Student: The target is a winged helix-turn-helix domain-containing protein from Methanobrevibacter: MANKIQKKAKKCIKKIRLNKLINRHQQKADVLKKLFFIRFLYNGKTVDEAVELMEIALSTGHRWLDEWNEGGYENLYPKIQKWWA

The starting minibinder is: MTARQLAKAIFQDLFAAFLEAEKQPSPAEKQDALRKEAEKIEEKYPDSMKDVFDVMRDVMLDVLAQ

Co-folded model of the target and the binder:
């Protein structure tokens, strides 16, 4: 059997910068999931159905609905644009 | 596959396409790039998931229009 020598990842960027890139993509995905959730409710799905599709806890779904009802799209989108920059 | 499993797979495919579409220079070009890839992705999934697919695609298109 041949021994396997693993390649090391080149440090093309600093570790802290890599962590920032990873966090940016997760933040984009999280915002999209909130918008999908709200659009599912607009289209007539129940909170129970929407949380199942988004694979989130029921309490999280109720919190996202409360956030939307309090601040709408403006409450979500401007914060995320700052993080995407 | 369950609806939950299918929704996760649809999101993973569309999100990859969304990130590539963001690279285009204008909102219209971003939307066109996503629409083109979404047509290919949609063929992989059953018609029973069409409402879920359409929501995800349309929300992503709206975000790209910003």
């Amino acid at each position: 059997m041949a021994n396997k020598i693993q390649k090391k990842a080149k440090k093309c960027i600093k570790k802290i910068r890599l962590n920032k890139l990873i966090n940016r993509h997760q933040q984009k995905a999280d915002v999209l999931k909130k918008l999908f959730f709200i659009r599912f409710l607009y289209n007539g799905k129940t909170v129970d159905e929407a949380v199942e599709l988004m694979e989130i806890a029921l309490s999280t779904g109720h919190r996202w609905l409360d956030e939307w009802n309090e601040g709408g799209y403006e409450n979500l989108y401007p914060k995320i644009q700052k993080w995407w920059a | 596959m369950t609806a939950r499993q299918l929704a996760k797979a649809i999101f993973q495919d569309l999100f990859a396409a969304f990130l590539e579409a963001e690279k285009q220079p204008s909102p219209a070009e971003k939307q066109d790039a996503l629409r083109k890839e979404a047509e290919k992705i949609e063929e992989k999934y059953p018609d029973s998931m069409k409402d879920v697919f359409d929501v995800m695609r349309d929300v992503m298109l709206d975000v790209l229009a910003q």

All structures and effects on binding here come from a computer model, not from measurement.

The first mutant is V55R. Binder V55 rests against the target's F36, R39 and F40. What happens?

Tutor: It is predicted to bind far worse than the start, and the model cannot place it reliably. A long, charged arginine probably fits poorly against two aromatic rings and is repelled by target R39.

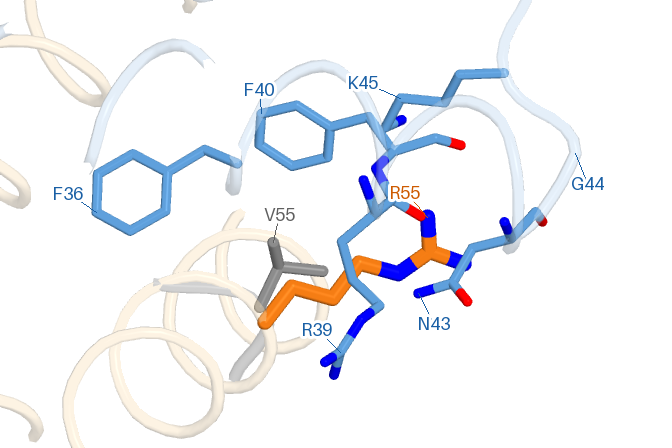
V55R overlaid on the earlier pose near target F36, R39 and F40, with the old side chain gray, the new one orange and target residues blue. Each close-up shows one of several predicted models, with close polar atoms joined by dashes; the description keeps to bonds found in a majority of the models.

Student: What about F18Y/E22Q/M60F? F18 touches target L32, E22 forms a salt bridge with target K28, and M60 meets target L32 and F36.

Tutor: Predicted affinity is far lower, with no dependable complex. The added hydroxyl, the lost charge pair or the rigid ring replacing methionine could each contribute.

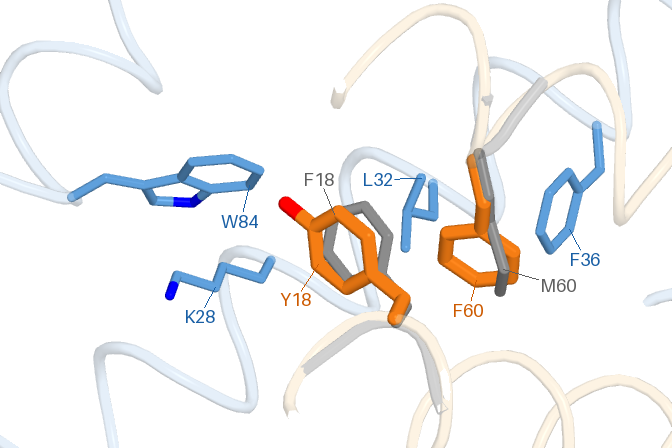
M60F and F18Y overlaid on the earlier pose near target K28, L32, F36 and W84.

Student: And D54Y/V55D/Q66N? Unlike V55, D54 has no steady partner, while Q66 only grazes target Y73.

Tutor: By the model, this is far less likely to bind, and its placement is uncertain. Both charges have now fared badly at position 55, suggesting that it needs a nonpolar side chain, though the other changes may share the blame.

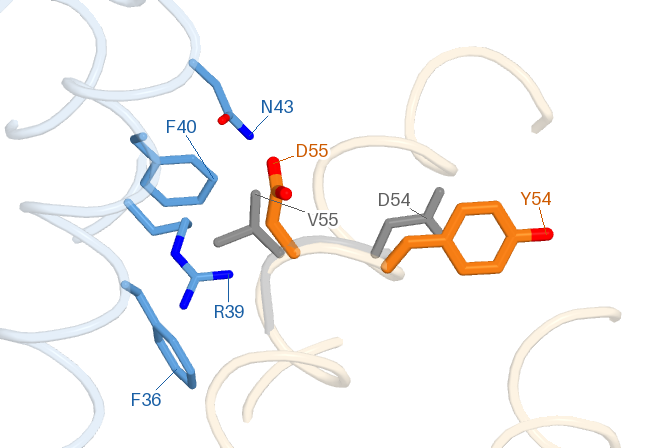
V55D and D54Y superimposed on the earlier pose beside target F36, R39, F40 and N43.

Student: How does F18Y do alone, at the contact with target L32?

Tutor: It is predicted to bind far worse, with no reliable pose. One hydroxyl is enough, perhaps because it crowds the site or is buried without a hydrogen-bond partner.

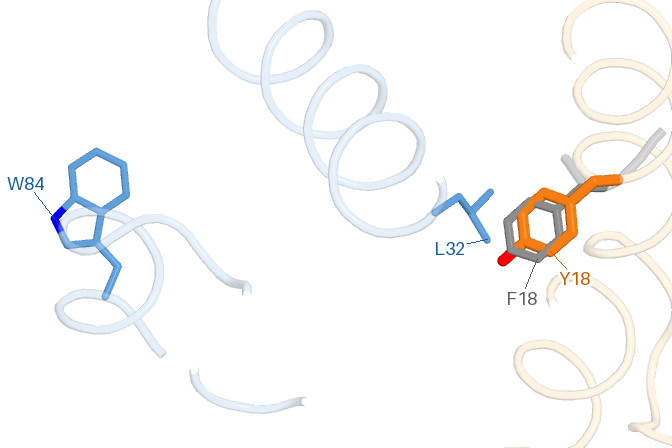
F18Y beside target L32 and W84.

Student: Next is F15W/D51N/V63L. F15 lies against target K28, A29 and L32, D51 pairs with target K45, and V63 brushes target L32 and L35.

Tutor: Predicted affinity drops sharply, and no clear arrangement emerges. Tryptophan may be too large against the target helix, and asparagine gives up a salt bridge, but the effects cannot be separated.

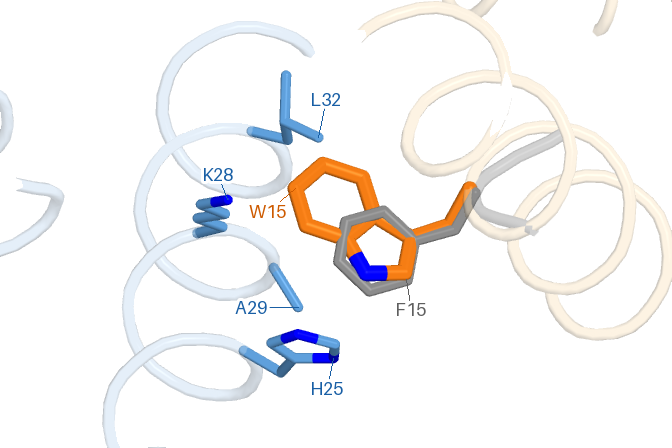
F15W laid over the earlier pose near target H25, K28, A29 and L32.

Student: What does K8A do? K8 makes only a glancing contact with target E55.

Tutor: The mutant is far less likely to bind, by the model, which finds no convincing pose. So faint a contact hardly explains that, though longer-range attraction to the glutamate may matter.

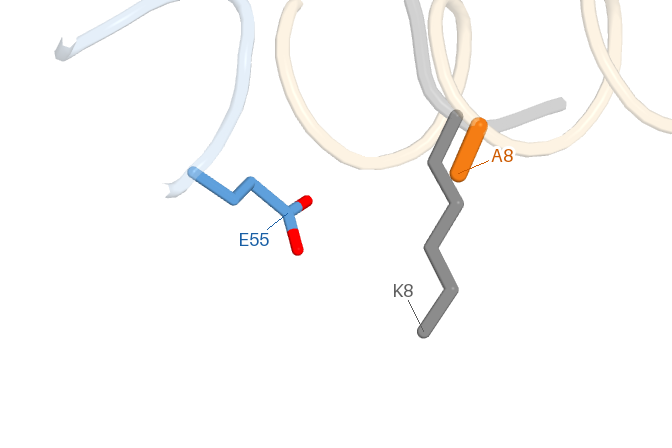
K8A near target E55.

Student: And A3R, where the alanine just reaches target L53?

Tutor: It is predicted to bind better and replaces the start as the incumbent. R3 sits near target K45, a like charge, so the contacts do not explain the gain.

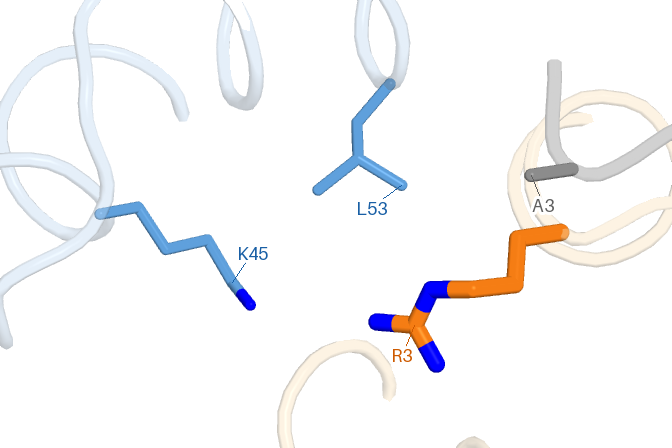
A3R beside target K45 and L53.

Student: With R3 in place, what about V63L alone? The valine lightly touches target L32 and L35.

Tutor: Predicted affinity is lower than the incumbent's. Leucine packs against target L32, L35, I80 and W83, and binder F11 gains target L32, but binder Q66 loses target Y77. The extra bulk may shift the end of the helix, costing more than the new contacts repay.

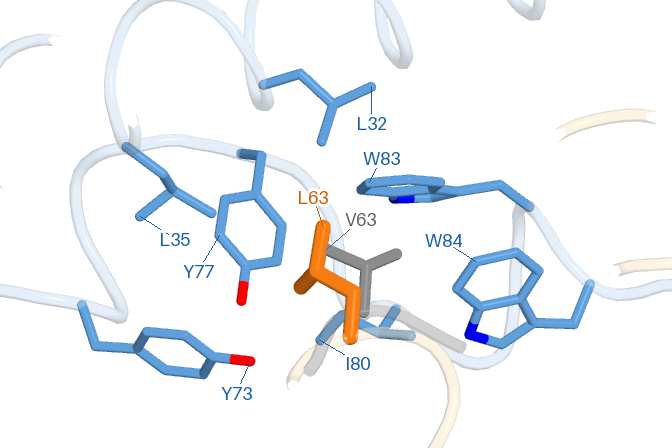
V63L among target L32, L35, Y77, I80 and W83.

Student: How about V52F/M56A/L64V? V52 nestles against target F40 and L53, M56 against target F36, and L64 has no lasting contact.

Tutor: It is predicted to bind far worse, and the model settles on no pose. Phenylalanine could overfill one spot while alanine leaves a hollow beside target F36.

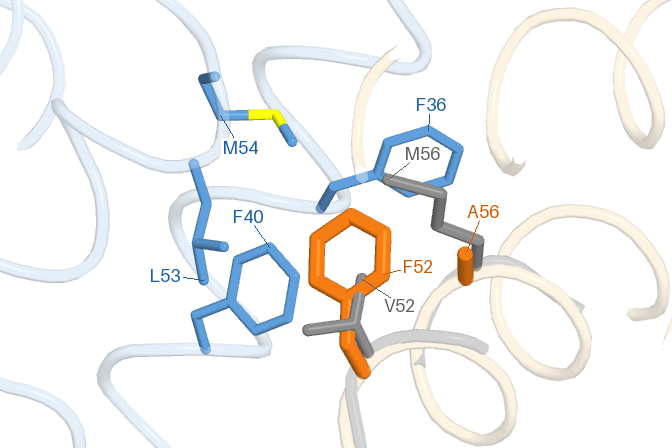
V52F and M56A overlaid on the earlier pose near target F36, F40, L53 and M54.

Student: And L19D/D58W/V59W? L19 touches target H25, D58 skims target R39, and V59 sits against target L35, F36 and R39.

Tutor: Binding becomes far less likely, by the model, with no trustworthy complex. Tryptophan plausibly cannot fit the space that V59 fills, although the other two changes may also hurt.

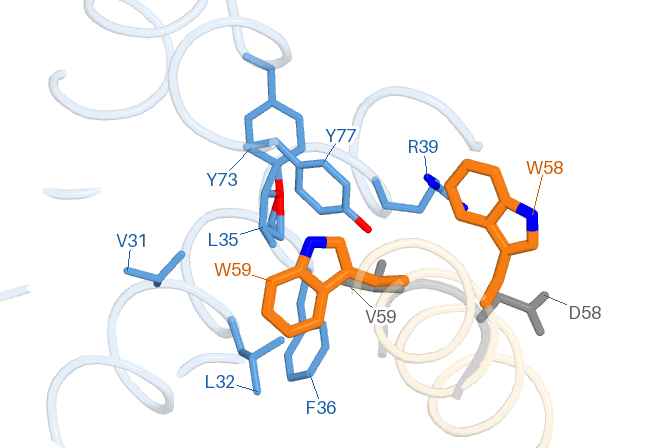
V59W and D58W superimposed on the earlier pose near target L32, L35, F36 and R39.

Student: What of R3F/A7S/L19Y? R3 is near target K45, A7 grazes target L53, and L19 leans on target H25.

Tutor: Predicted affinity is much lower, and the pose is unresolved. Losing the helpful arginine may be part of it, but the polar serine and bulky tyrosine are also suspects.

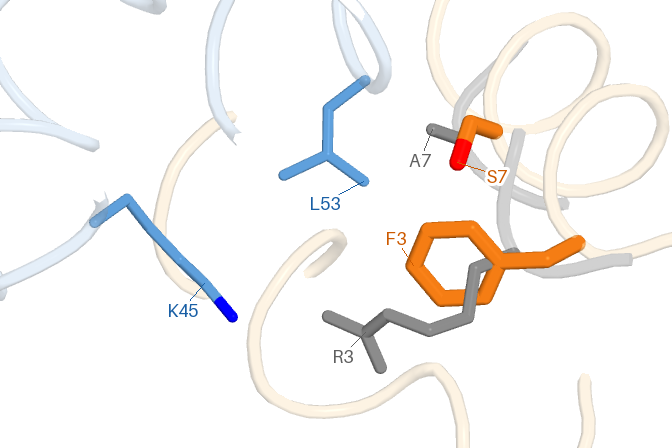
R3F and A7S beside target K45 and L53.

Student: Next is K8R/K30R/D47P. K8 brushes target E55, while K30 in the second helix and D47 in a loop have no steady target contact.

Tutor: This mutant is predicted to bind better and becomes the incumbent, carrying all three changes along with R3. R8 packs against target E55 and forms a salt bridge with it, although binder Q66 loses target Y77. R30 and P47 still lack steady contacts. Arginine's longer reach is the likeliest explanation, consistent with K8A, but no mutant isolates it.

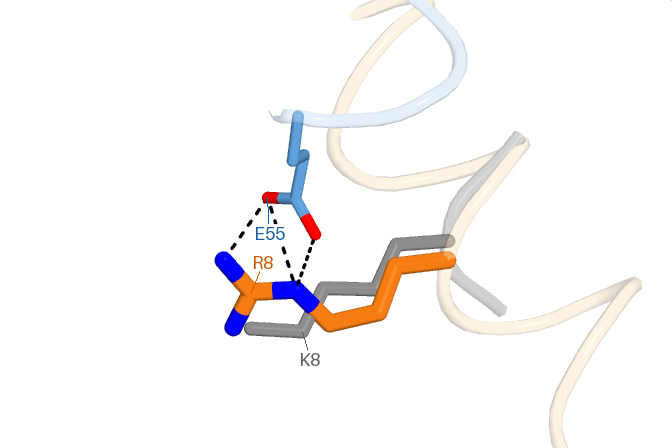
K8R beside target E55.

Student: What about A16P? A16 is in the first helix, without a regular partner on the target.

Tutor: It is far less likely to bind than the incumbent, by the model, and has no reliable placement. Proline lacks the backbone hydrogen that a helix needs, so it probably distorts the stretch carrying binder F15, F18 and L19.

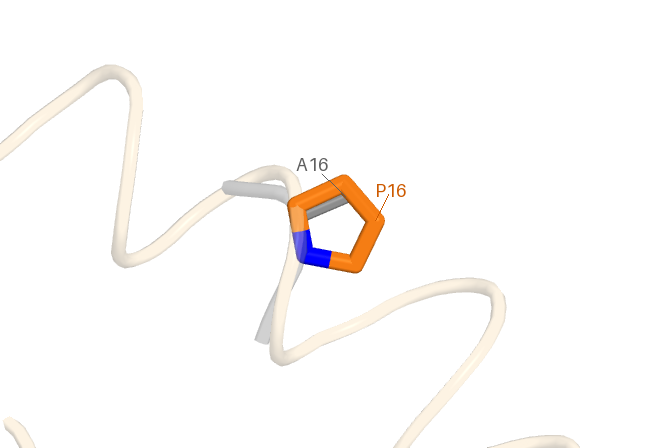
A16P overlaid on the earlier pose, with no target residue close enough to draw.

Student: And F18A/L19V/V59A? F18 meets target L32, L19 target H25, and V59 target L35, F36 and R39.

Tutor: Predicted affinity falls steeply, leaving no well-defined complex. All three side chains shrink, which likely strips hydrophobic packing from both contacting helices.

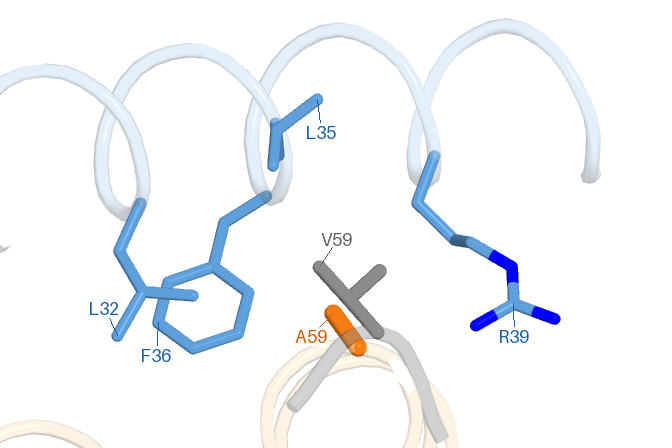
V59A near target L32, L35, F36 and R39.

Student: How does L6H fare? L6 makes no steady contact with the target.

Tutor: Predicted affinity is about the same, so the incumbent stays. Histidine finds no steady partner either, which probably explains the tolerance.

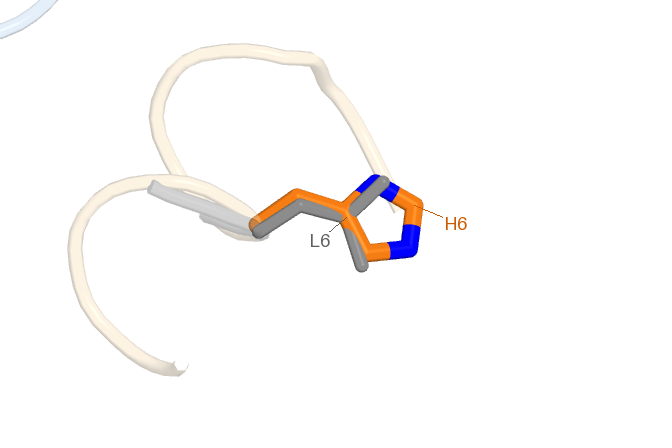
L6H, with no target residue near enough to show.

Student: What about F15Y/L19K/M60F? F15 now touches target H25, K28, A29 and L32, L19 meets target H25, and M60 target L32 and F36.

Tutor: It is predicted to bind far worse, without a credible pose. Lysine brings positive charge toward an already basic stretch of the target, and either new ring could disturb the packing around target L32.

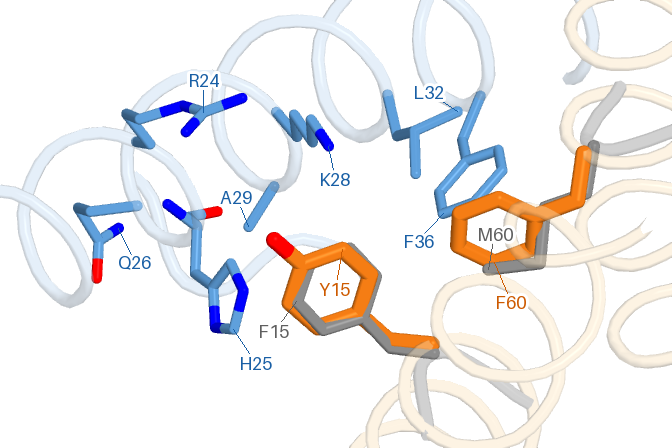
F15Y and M60F laid over the earlier pose near target H25, K28, A29, L32 and F36.

Student: Which design comes out best overall?

Tutor: The one carrying A3R/K8R/K30R/D47P, which has a confidently modelled interface and is predicted to bind far better than the start: MTRRQLARAIFQDLFAAFLEAEKQPSPAERQDALRKEAEKIEEKYPPSMKDVFDVMRDVMLDVLAQ

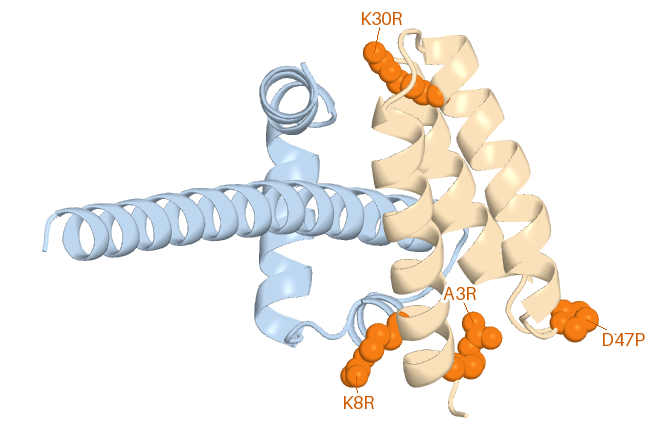
The whole final complex, with the target pale blue, the binder pale orange and side chains that differ from the start as orange spheres.

Student: So what does this target want from a binder?

Tutor: The predictions favor a closely fitted hydrophobic face built from two helices. Binder F11, F15, F18 and L19 cover the target helix from H25 to F36, while binder V52, V55, M56, V59 and M60 meet target L32, L35, F36, F40 and L53. The clearest preferences, from single changes, are phenylalanine over tyrosine at 18, valine over arginine at 55, and valine over leucine at 63. The rest is inferred from contacts and combined changes.

Around that face, the favored design matches charges: binder R8 with target E55, and binder E22, D51 and D62 with target K28, K45 and R39, respectively. Arginine is also favored at binder position 3, for unclear reasons.

The predictions argue against putting charges or hydroxyls into the hydrophobic face, markedly enlarging or trimming its side chains, removing the positive charge at 8, or placing proline in the middle of the first helix.